The target was a Sel1 repeat-containing protein from Prevotella ruminicola.

Target sequence: MPKERNKADGYREKAYEGDTKAMNNLGVCYERGTGVKVSLELAFEWYMKAAEQGDVYGCFNVGECYSRRWRCTCQGDKKDRGVNR

Starting nanobody, numbered sequentially along the chain: QVQLQESGGGLVQAGGSLRLSCAASGRTFSINSMGWFRQAPGTEREFVAAIIWSDGSTYYADSVKGRFTISIDKAKNTVYLQMNSLKPEDTAVYYCAALAREDPFSGDIYWGQGTQVTVSS

Structure prediction before any mutation:
């Protein structure tokens, strides 16, 4: 059977064509795990790509990611002890 | 439906300050976030600042960080933009915008009519 396309696949195709609404929707897919594995890092990256093109939804979504910094996982855990990683 | 009305624009000398206001009315219960955008003649509309309605968290364009402050008064359904240390480059029509959203994949953007800010050198 042909592989079923999901919402994320459709949004990804359009996002690569420069559709900023699709960039935002792809971000939502990664934030919520719709058709893809949850990745707050990828959600933020796609929201930022839309925002950098002046997209209003992207700008608001980036703002939300900053307000929930730890949930977007833009950075790994912090260590105060001068980490040895 | 959300209606937005801006006020507070005007002419100011470089280094001066202005405070913009934007009052929201109508179906304000659906507002997720509000923000300010600006557009100078011959340019594309540019993001300035946004605020999350539920918890007051803010996000700013790099060009205005440290100079502009967005805030809200939920009781009045009003968002403010305090603009300090104004530069001629800040000259633009400033638009209030609201994102009204009832689910993560849908939402409407509502716009005010704009208020002119002119910064003379």
């Amino acid at each position: 059977m042909p592989k079923e396309r999901n919402k994320a696949d459709g949004y990804r195709e359009k996002a690569y064509e420069g559709d900023t609404k699709a960039m935002n929707n792809l971000g939502v897919c990664y934030e919520r795990g719709t058709g893809v594995k949850v990745s707050l890092e990828l959600a933020f990256e796609w929201y930022m790509k839309a925002a950098e093109q002046g997209d209003v939804y992207g700008c608001f979504n980036v703002g939300e990611c900053y307000s929930r910094r730890w949930r977007c996982t833009c950075q790994g855990d912090k260590k105060d002890r001068g980490v040895n990683r | 439906q959300v209606q937005l009305q801006e006020s507070g624009g005007g002419l100011v000398q470089a280094g001066g300050s202005l405070r913009l206001s934007c009052a929201a009315s109508g179906r304000t219960f659906s507002i997720n976030s509000m923000g300010w955008f600006r557009q100078a003649p011959g340019t594309e509309r540019e993001f300035v600042a946004a605020i999350i309605w539920s918890d007051g968290s803010t996000y700013y364009a790099d060009s205005v960080k440290g100079r502009f402050t967005i805030s809200i008064d939920k009781a009045k359904n009003t968002v403010y933009l305090q603009m300090n240390s104004l530069k001629p480059e800040d000259t633009a029509v400033y638009y209030c915008a609201a994102l009204a959203r009832e689910d993560p994949f849908s939402g409407d953007i509502y716009w005010g009519q704009g208020t002119q800010v002119t910064v003379s050198s």

Everything said here about structures and binding comes from computational prediction, not from measurement.

## Trial 1: binder positions 34 and 35

Once p.Met34Ala and p.Gly35Ser were introduced together, binding was expected to decrease relative to the incumbent, at this point the starting design. Both positions lay in CDR1, where the original residues only grazed target Phe60. The variant could not be placed on the target with confidence, so its contacts were unknown. Shortening the methionine may have loosened the nanobody's own packing, or the serine may have crowded a space suited to glycine. The pair was not carried forward.

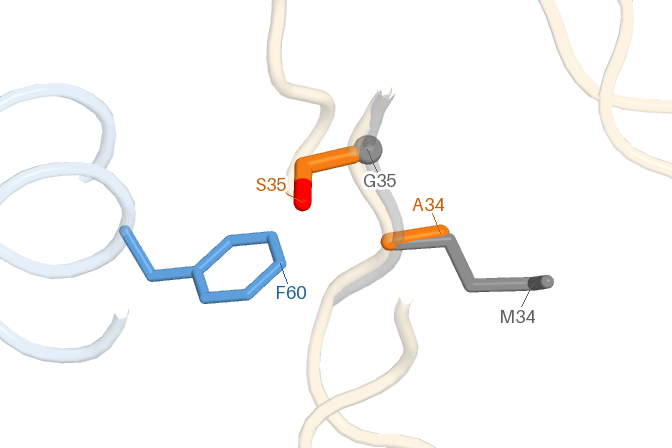
Substitutions p.Met34Ala and p.Gly35Ser near target Phe60, with the variant laid onto the earlier design's pose, old side chains in gray, new ones in orange and target residues in blue. In every panel, a dashed line is a polar contact in that particular model; the text follows the consensus of the predictions, so the two can differ.

## Trial 2: binder position 33

The CDR1 substitution p.Ser33Asn had essentially no effect on predicted binding. Serine had packed against target Phe60, and asparagine did the same. The position apparently had room for a somewhat larger polar side chain but gained nothing from it, and Ser33 stayed.

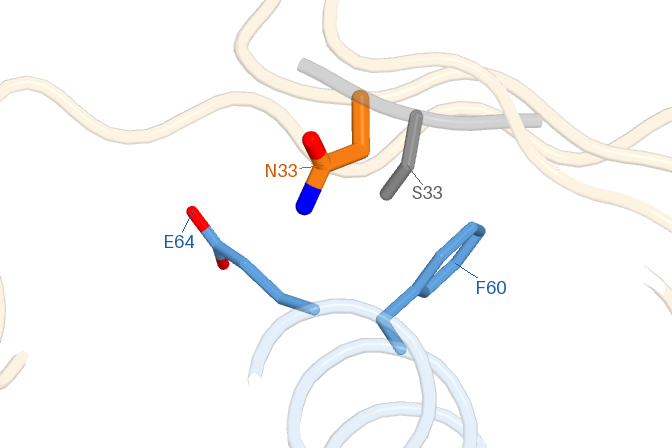
Substitution p.Ser33Asn with target Phe60 and Glu64.

## Trial 3: binder position 109

The substitution p.Ile109Ser left the binder's predicted hold on the target looser than the incumbent's. In CDR3, Ile109 had rested on Val56, Tyr57 and Phe60, a largely hydrophobic patch on a target helix. With serine there, no reliable pose emerged. A short polar side chain probably could not cover the surface that the branched hydrocarbon had buried, and the isoleucine was kept.

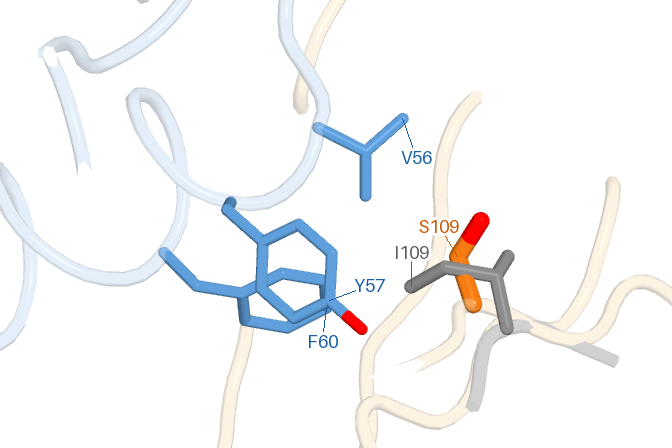
Substitution p.Ile109Ser with target Val56, Tyr57 and Phe60.

## Trial 4: binder positions 33 and 53

In the presence of p.Ser33Ala and p.Trp53Arg, modelled binding appeared diminished. Ser33 had lain against target Phe60, while Trp53 in CDR2 had made no consistent contact with the target. The variant's placement was uncertain, and the old contacts did little to explain the loss. Exchanging an aromatic ring for a flexible, charged side chain might have unsettled CDR2, but this trial could not separate the two substitutions. Neither was retained.

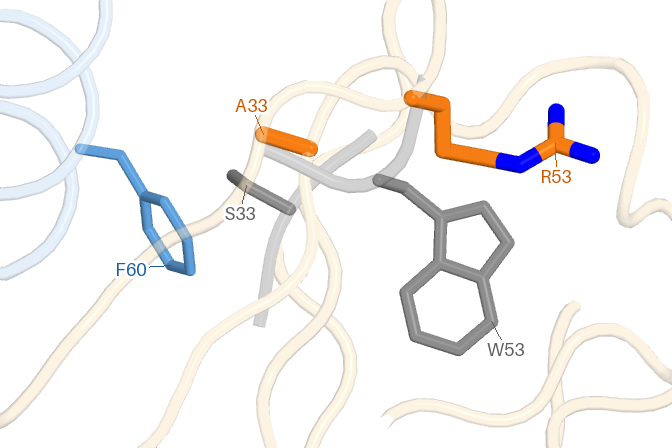
Substitutions p.Ser33Ala and p.Trp53Arg with target Phe60.

## Trial 5: binder position 108

Carrying p.Asp108Tyr, the complex was predicted to be about as stable as the incumbent. This CDR3 residue only brushed target Tyr57, whether it was aspartate or tyrosine. Removing a charge and adding a ring made little difference, presumably because the side chain was peripheral to the interface. Asp108 remained.

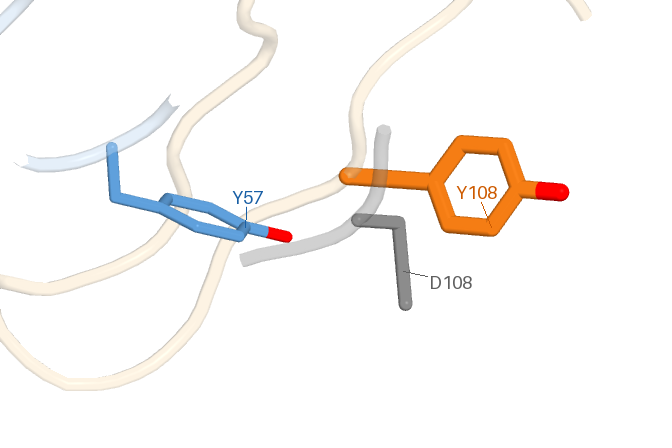
Substitution p.Asp108Tyr with target Tyr57.

## Trial 6: binder position 99

Carrying p.Leu99Pro, the binder was expected to attach to the target more firmly. Proline packed against target Tyr57 and Phe60 just as leucine had, so the differences lay around it. In CDR3, the backbone hydrogen bond to target Tyr57 passed from Gly107 to Ala100, and Ile109 lost contact with target Phe60. In CDR2, Ile52 gained packing against target Gly63 and Ser67.

Proline restricts backbone rotation, and it may have held the start of CDR3 in a shape that suited the target's aromatic pair while still offering a nonpolar surface. This variant became the incumbent.

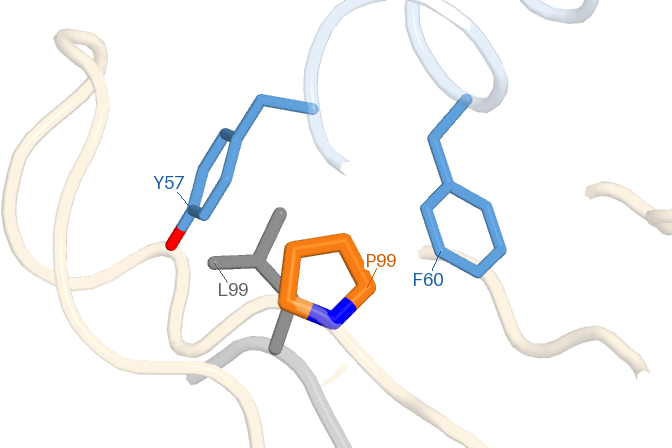
Substitution p.Leu99Pro with target Tyr57 and Phe60.

## Trial 7: binder position 50

With p.Ala50Val added, binding was expected to increase relative to the incumbent. This CDR2 position packed on target Phe60 both before and after. Valine's extra methyl groups plausibly filled the space beside the ring more fully, improving an existing hydrophobic contact without needing a new partner. Val50 was carried forward alongside Pro99.

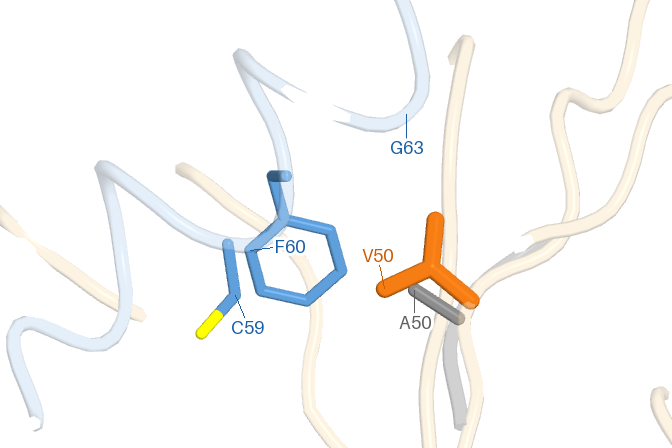
Substitution p.Ala50Val with target Cys59, Phe60 and Gly63.

## Trial 8: binder position 109

The substitution p.Ile109Lys greatly weakened predicted binding. In the incumbent, Ile109 once more touched target Phe60 as well as Val56 and Tyr57, whereas the lysine variant yielded no trustworthy pose. Lysine has a long aliphatic stem, but its charged tip is costly to bury against such a patch. Together with the serine result, this suggested that the position needed hydrophobic character and that length alone would not do. Ile109 was kept.

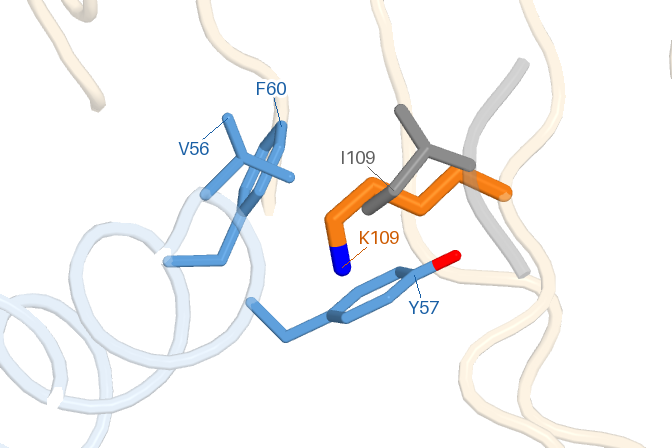
Substitution p.Ile109Lys with target Val56, Tyr57 and Phe60.

## Trial 9: binder position 99

The reversion p.Pro99Leu left the computed hold on the target much looser than the incumbent's. Leucine still packed on target Tyr57 and Phe60, but the backbone hydrogen bond to Tyr57 moved from binder Ala100 back to Gly107. Binder Pro104 also lost its packing on target Arg32, and binder Glu102 came close to target Glu64, where the two negative charges would repel.

The hydrogen bond had now switched with residue 99 in both directions, supporting the inference that proline acted through the shape of the loop. Pro99 stayed.

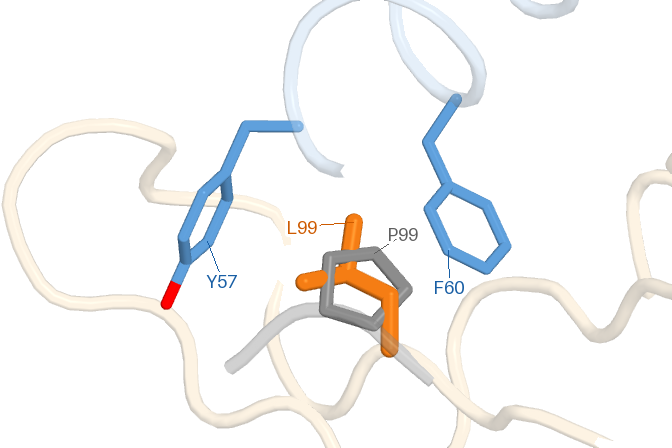
Substitution p.Pro99Leu with target Tyr57 and Phe60.

## Trial 10: binder position 33

In the presence of p.Ser33Ala alone, predicted binding appeared unaffected. Alanine packed on target Phe60 as serine had, so the hydroxyl seemed dispensable. This pointed to p.Trp53Arg as the likelier cause of the loss in trial 4, although the surrounding design had changed since then. The incumbent kept Ser33.

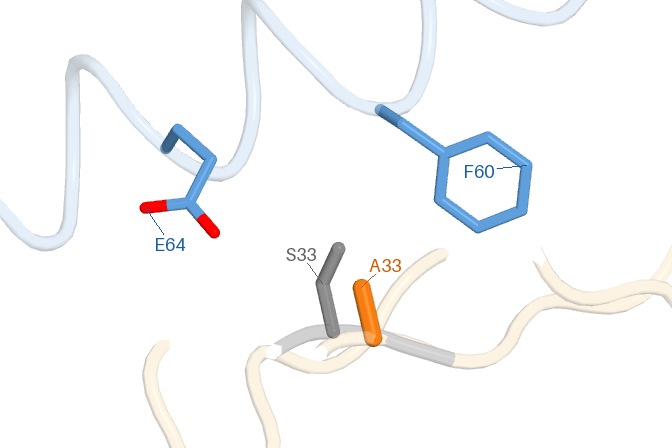
Substitution p.Ser33Ala with target Phe60 and Glu64.

## Trial 11: binder positions 35 and 59

Carrying p.Gly35Ser and p.Tyr59Lys, the modelled complex appeared far less stable than the incumbent. Gly35 had made only marginal contact with target Phe60, while Tyr59 in CDR2 had lain across target Val62, Gly63 and Tyr66. No dependable pose was found for the variant. A flat ring suits the shallow surface that glycine leaves on a helix, and lysine would probably cover it poorly. However, p.Gly35Ser had also been part of the loss in trial 1, so either substitution could have been responsible. Both were dropped.

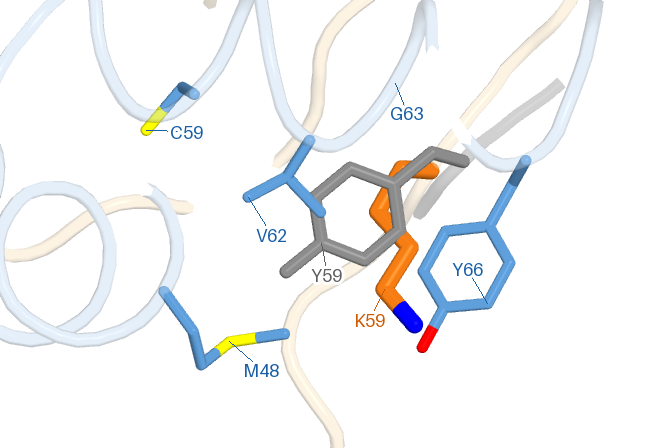
Substitution p.Tyr59Lys with target Met48, Cys59, Val62, Gly63 and Tyr66.

## Trial 12: binder positions 50 and 101

With p.Val50Tyr and p.Arg101Tyr, the binder was predicted to attach much less firmly. Tyr50 reached target Cys59 as well as Phe60. In CDR3, Arg101 had packed on target Tyr57, hydrogen-bonded to Asn61 and formed a salt bridge with Glu64, whereas Tyr101 only skimmed Tyr57 and Phe60.

Elsewhere, binder Phe37 lost target Cys59 and Phe60, and binder Ile52 lost target Glu64. In exchange, binder Tyr59 gained target Met48, and binder Ser106 formed hydrogen bonds to target Asn24 and Asn25. The bulky ring at position 50 may have displaced the binder, and losing the arginine's polar contacts may also have been costly, but their shares could not be separated. The incumbent was unchanged.

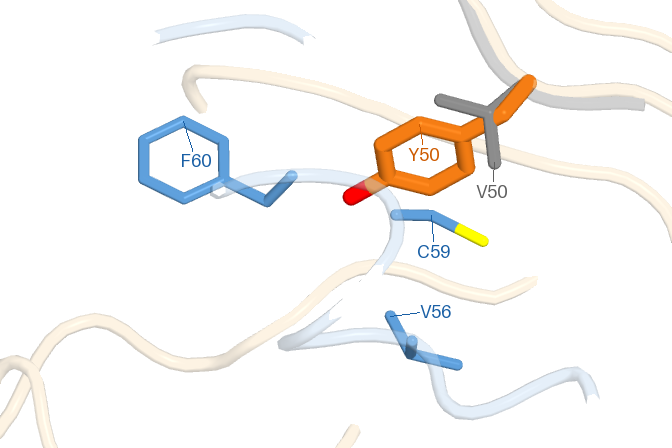
Substitution p.Val50Tyr with target Val56, Cys59 and Phe60, with the old binder laid onto the new pose.

## Trial 13: binder positions 50 and 105

Once p.Val50Pro and p.Phe105Trp were combined, binding was expected to rise above the incumbent's. Pro50 kept the contact with target Phe60 and added Cys59. In CDR3, Trp105 packed on target Tyr11, Asn25, Val28 and Cys29 as phenylalanine had, though without the earlier contact with Lys7 or the backbone hydrogen bond to Asn25.

The binder's framework also engaged further: Arg45 hydrogen-bonded to the backbone of target Gly54, and Phe47 packed on target Ala51 and Glu52. Compact proline may have allowed closer seating, and the broader indole may have covered its patch better. Neither was tested alone, so the gain belonged to the pair, and both entered the incumbent.

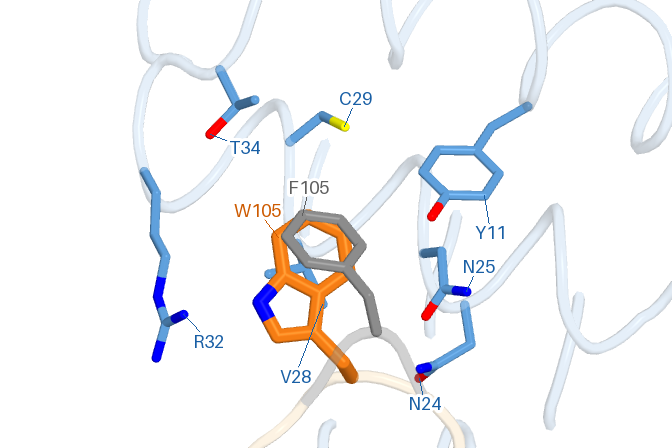
Substitution p.Phe105Trp with target Tyr11, Asn24, Asn25, Val28, Cys29, Arg32 and Thr34.

## Trial 14: binder positions 104 and 106

Together, p.Pro104Ile and p.Ser106Tyr sharply weakened computed binding. Ile104 preserved the packing on target Val28 and Arg32, but the hydrogen bonds from the Pro104 backbone to target Asn24 and Asn61 disappeared. Ser106 had hydrogen-bonded to target Asn24, Asn25 and the backbone of Lys21. Tyr106 gave these up, packing on target Lys21, Asp55 and Tyr57 and hydrogen-bonding to Asp55 instead.

Binder Trp105 gained target Lys7, while binder Tyr59 lost target Met48. The added bulk apparently could not make up for the close polar network that the small serine and rigid proline had supported. The pair was discarded.

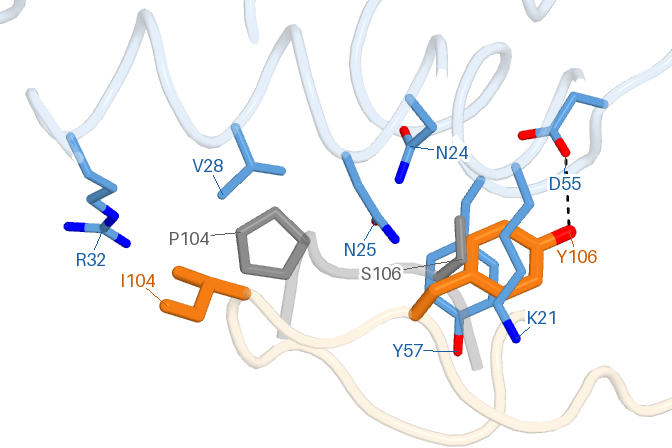
Substitutions p.Pro104Ile and p.Ser106Tyr with target Lys21, Asn24, Asn25, Val28, Arg32, Asp55 and Tyr57.

## Trial 15: binder positions 57 and 98

The substitutions p.Ser57Trp and p.Ala98Arg left the predicted hold looser than the incumbent's. In CDR2, Trp57 retained serine's contact with target Ser67 and extended to Val83 and Arg85 near the target's C-terminus, while binder Tyr60 picked up target Gly82. Position 98 in CDR3 made only glancing contact with target Phe60 in either form.

Within CDR3, however, Arg101 lost its backbone hydrogen bond to target Tyr57, and Asp103 lost its salt bridge with target Arg32. Either substitution could have disturbed the loop, and the new peripheral contacts seemed not to compensate. Neither was kept.

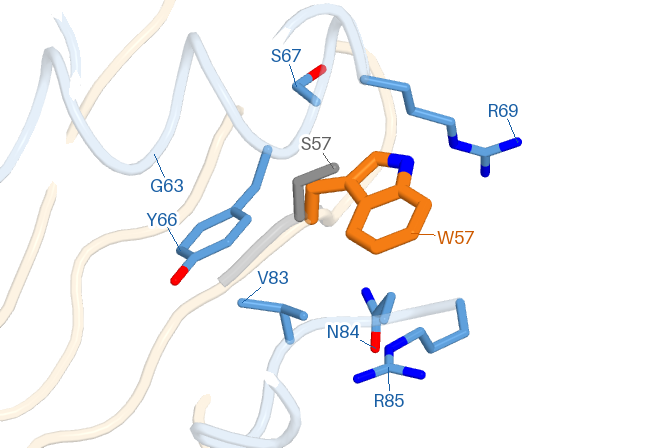
Substitution p.Ser57Trp with target Gly63, Tyr66, Ser67, Arg69, Val83, Asn84 and Arg85.

## Trial 16: binder position 35

In the presence of p.Gly35Asn, predicted binding appeared reduced. Glycine had grazed target Phe60, and asparagine made only faint contact with Val56, Cys59 and Phe60. Binder Phe37 and Pro50 both lost Phe60, and binder Tyr59 lost its hydrogen bond to the backbone of target Cys59. New packing of binder Phe37 on target Gly54, Ile52 on Phe60 and Ala97 on Val56 was evidently not enough to offset this.

Glycine probably left room for the Phe60 ring to settle among its neighbours, a reading consistent with both variants that carried serine here. Gly35 stayed.

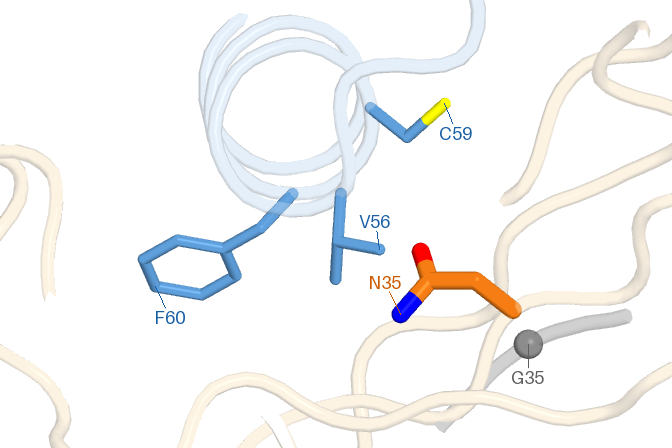
Substitution p.Gly35Asn with target Val56, Cys59 and Phe60.

## The resulting design

The best design overall was the incumbent from trial 13, which differed from the start by p.Ala50Pro, p.Leu99Pro and p.Phe105Trp. It was predicted to bind far better than the starting nanobody, and its interface was modelled with confidence.

Final sequence: QVQLQESGGGLVQAGGSLRLSCAASGRTFSINSMGWFRQAPGTEREFVAPIIWSDGSTYYADSVKGRFTISIDKAKNTVYLQMNSLKPEDTAVYYCAAPAREDPWSGDIYWGQGTQVTVSS

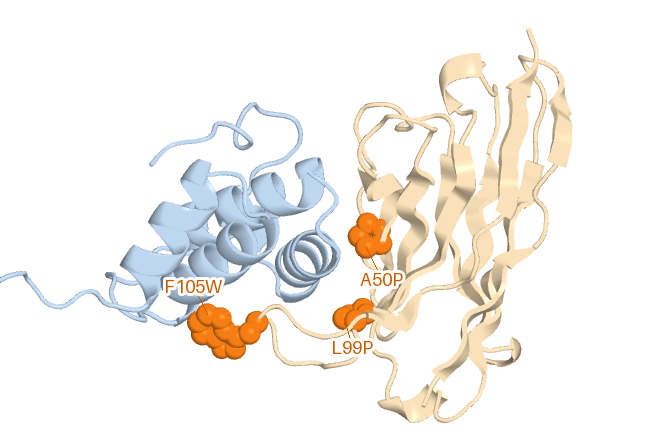
The whole final complex, with the target in pale blue, the binder in pale orange and the side chains that differ from the start as orange spheres.

## What the predictions favored

The predictions favored a close, nonpolar fit around target Val56, Tyr57, Cys59 and Phe60. On the binder, that meant hydrophobic isoleucine at 109, proline at 99, a compact valine or proline at 50, and glycine at 35, with framework Phe37, Phe47 and Trp111 completing the surface. Binder Tyr59 extended the coverage toward target Val62, Gly63 and Tyr66.

A second patch, around target Tyr11, Asn25, Val28 and Cys29, accepted a large aromatic residue at binder position 105. Beside it, the favored design kept Pro104 and Ser106 for hydrogen bonds to the target's asparagines, Asp103 opposite target Arg32, and Arg101 against target Tyr57. The evidence for positions 59, 101 and 104 to 106 came from paired substitutions, so their individual worth was less certain.

Binder positions 33 and 108 tolerated the replacements tried but offered no gain. The predictions argued against polar or charged residues at 109, a side chain at 35 and a return to leucine at 99. More tentatively, they disfavored a bulky ring at 50, and added bulk elsewhere that came at the expense of CDR3's hydrogen bonds and salt bridges.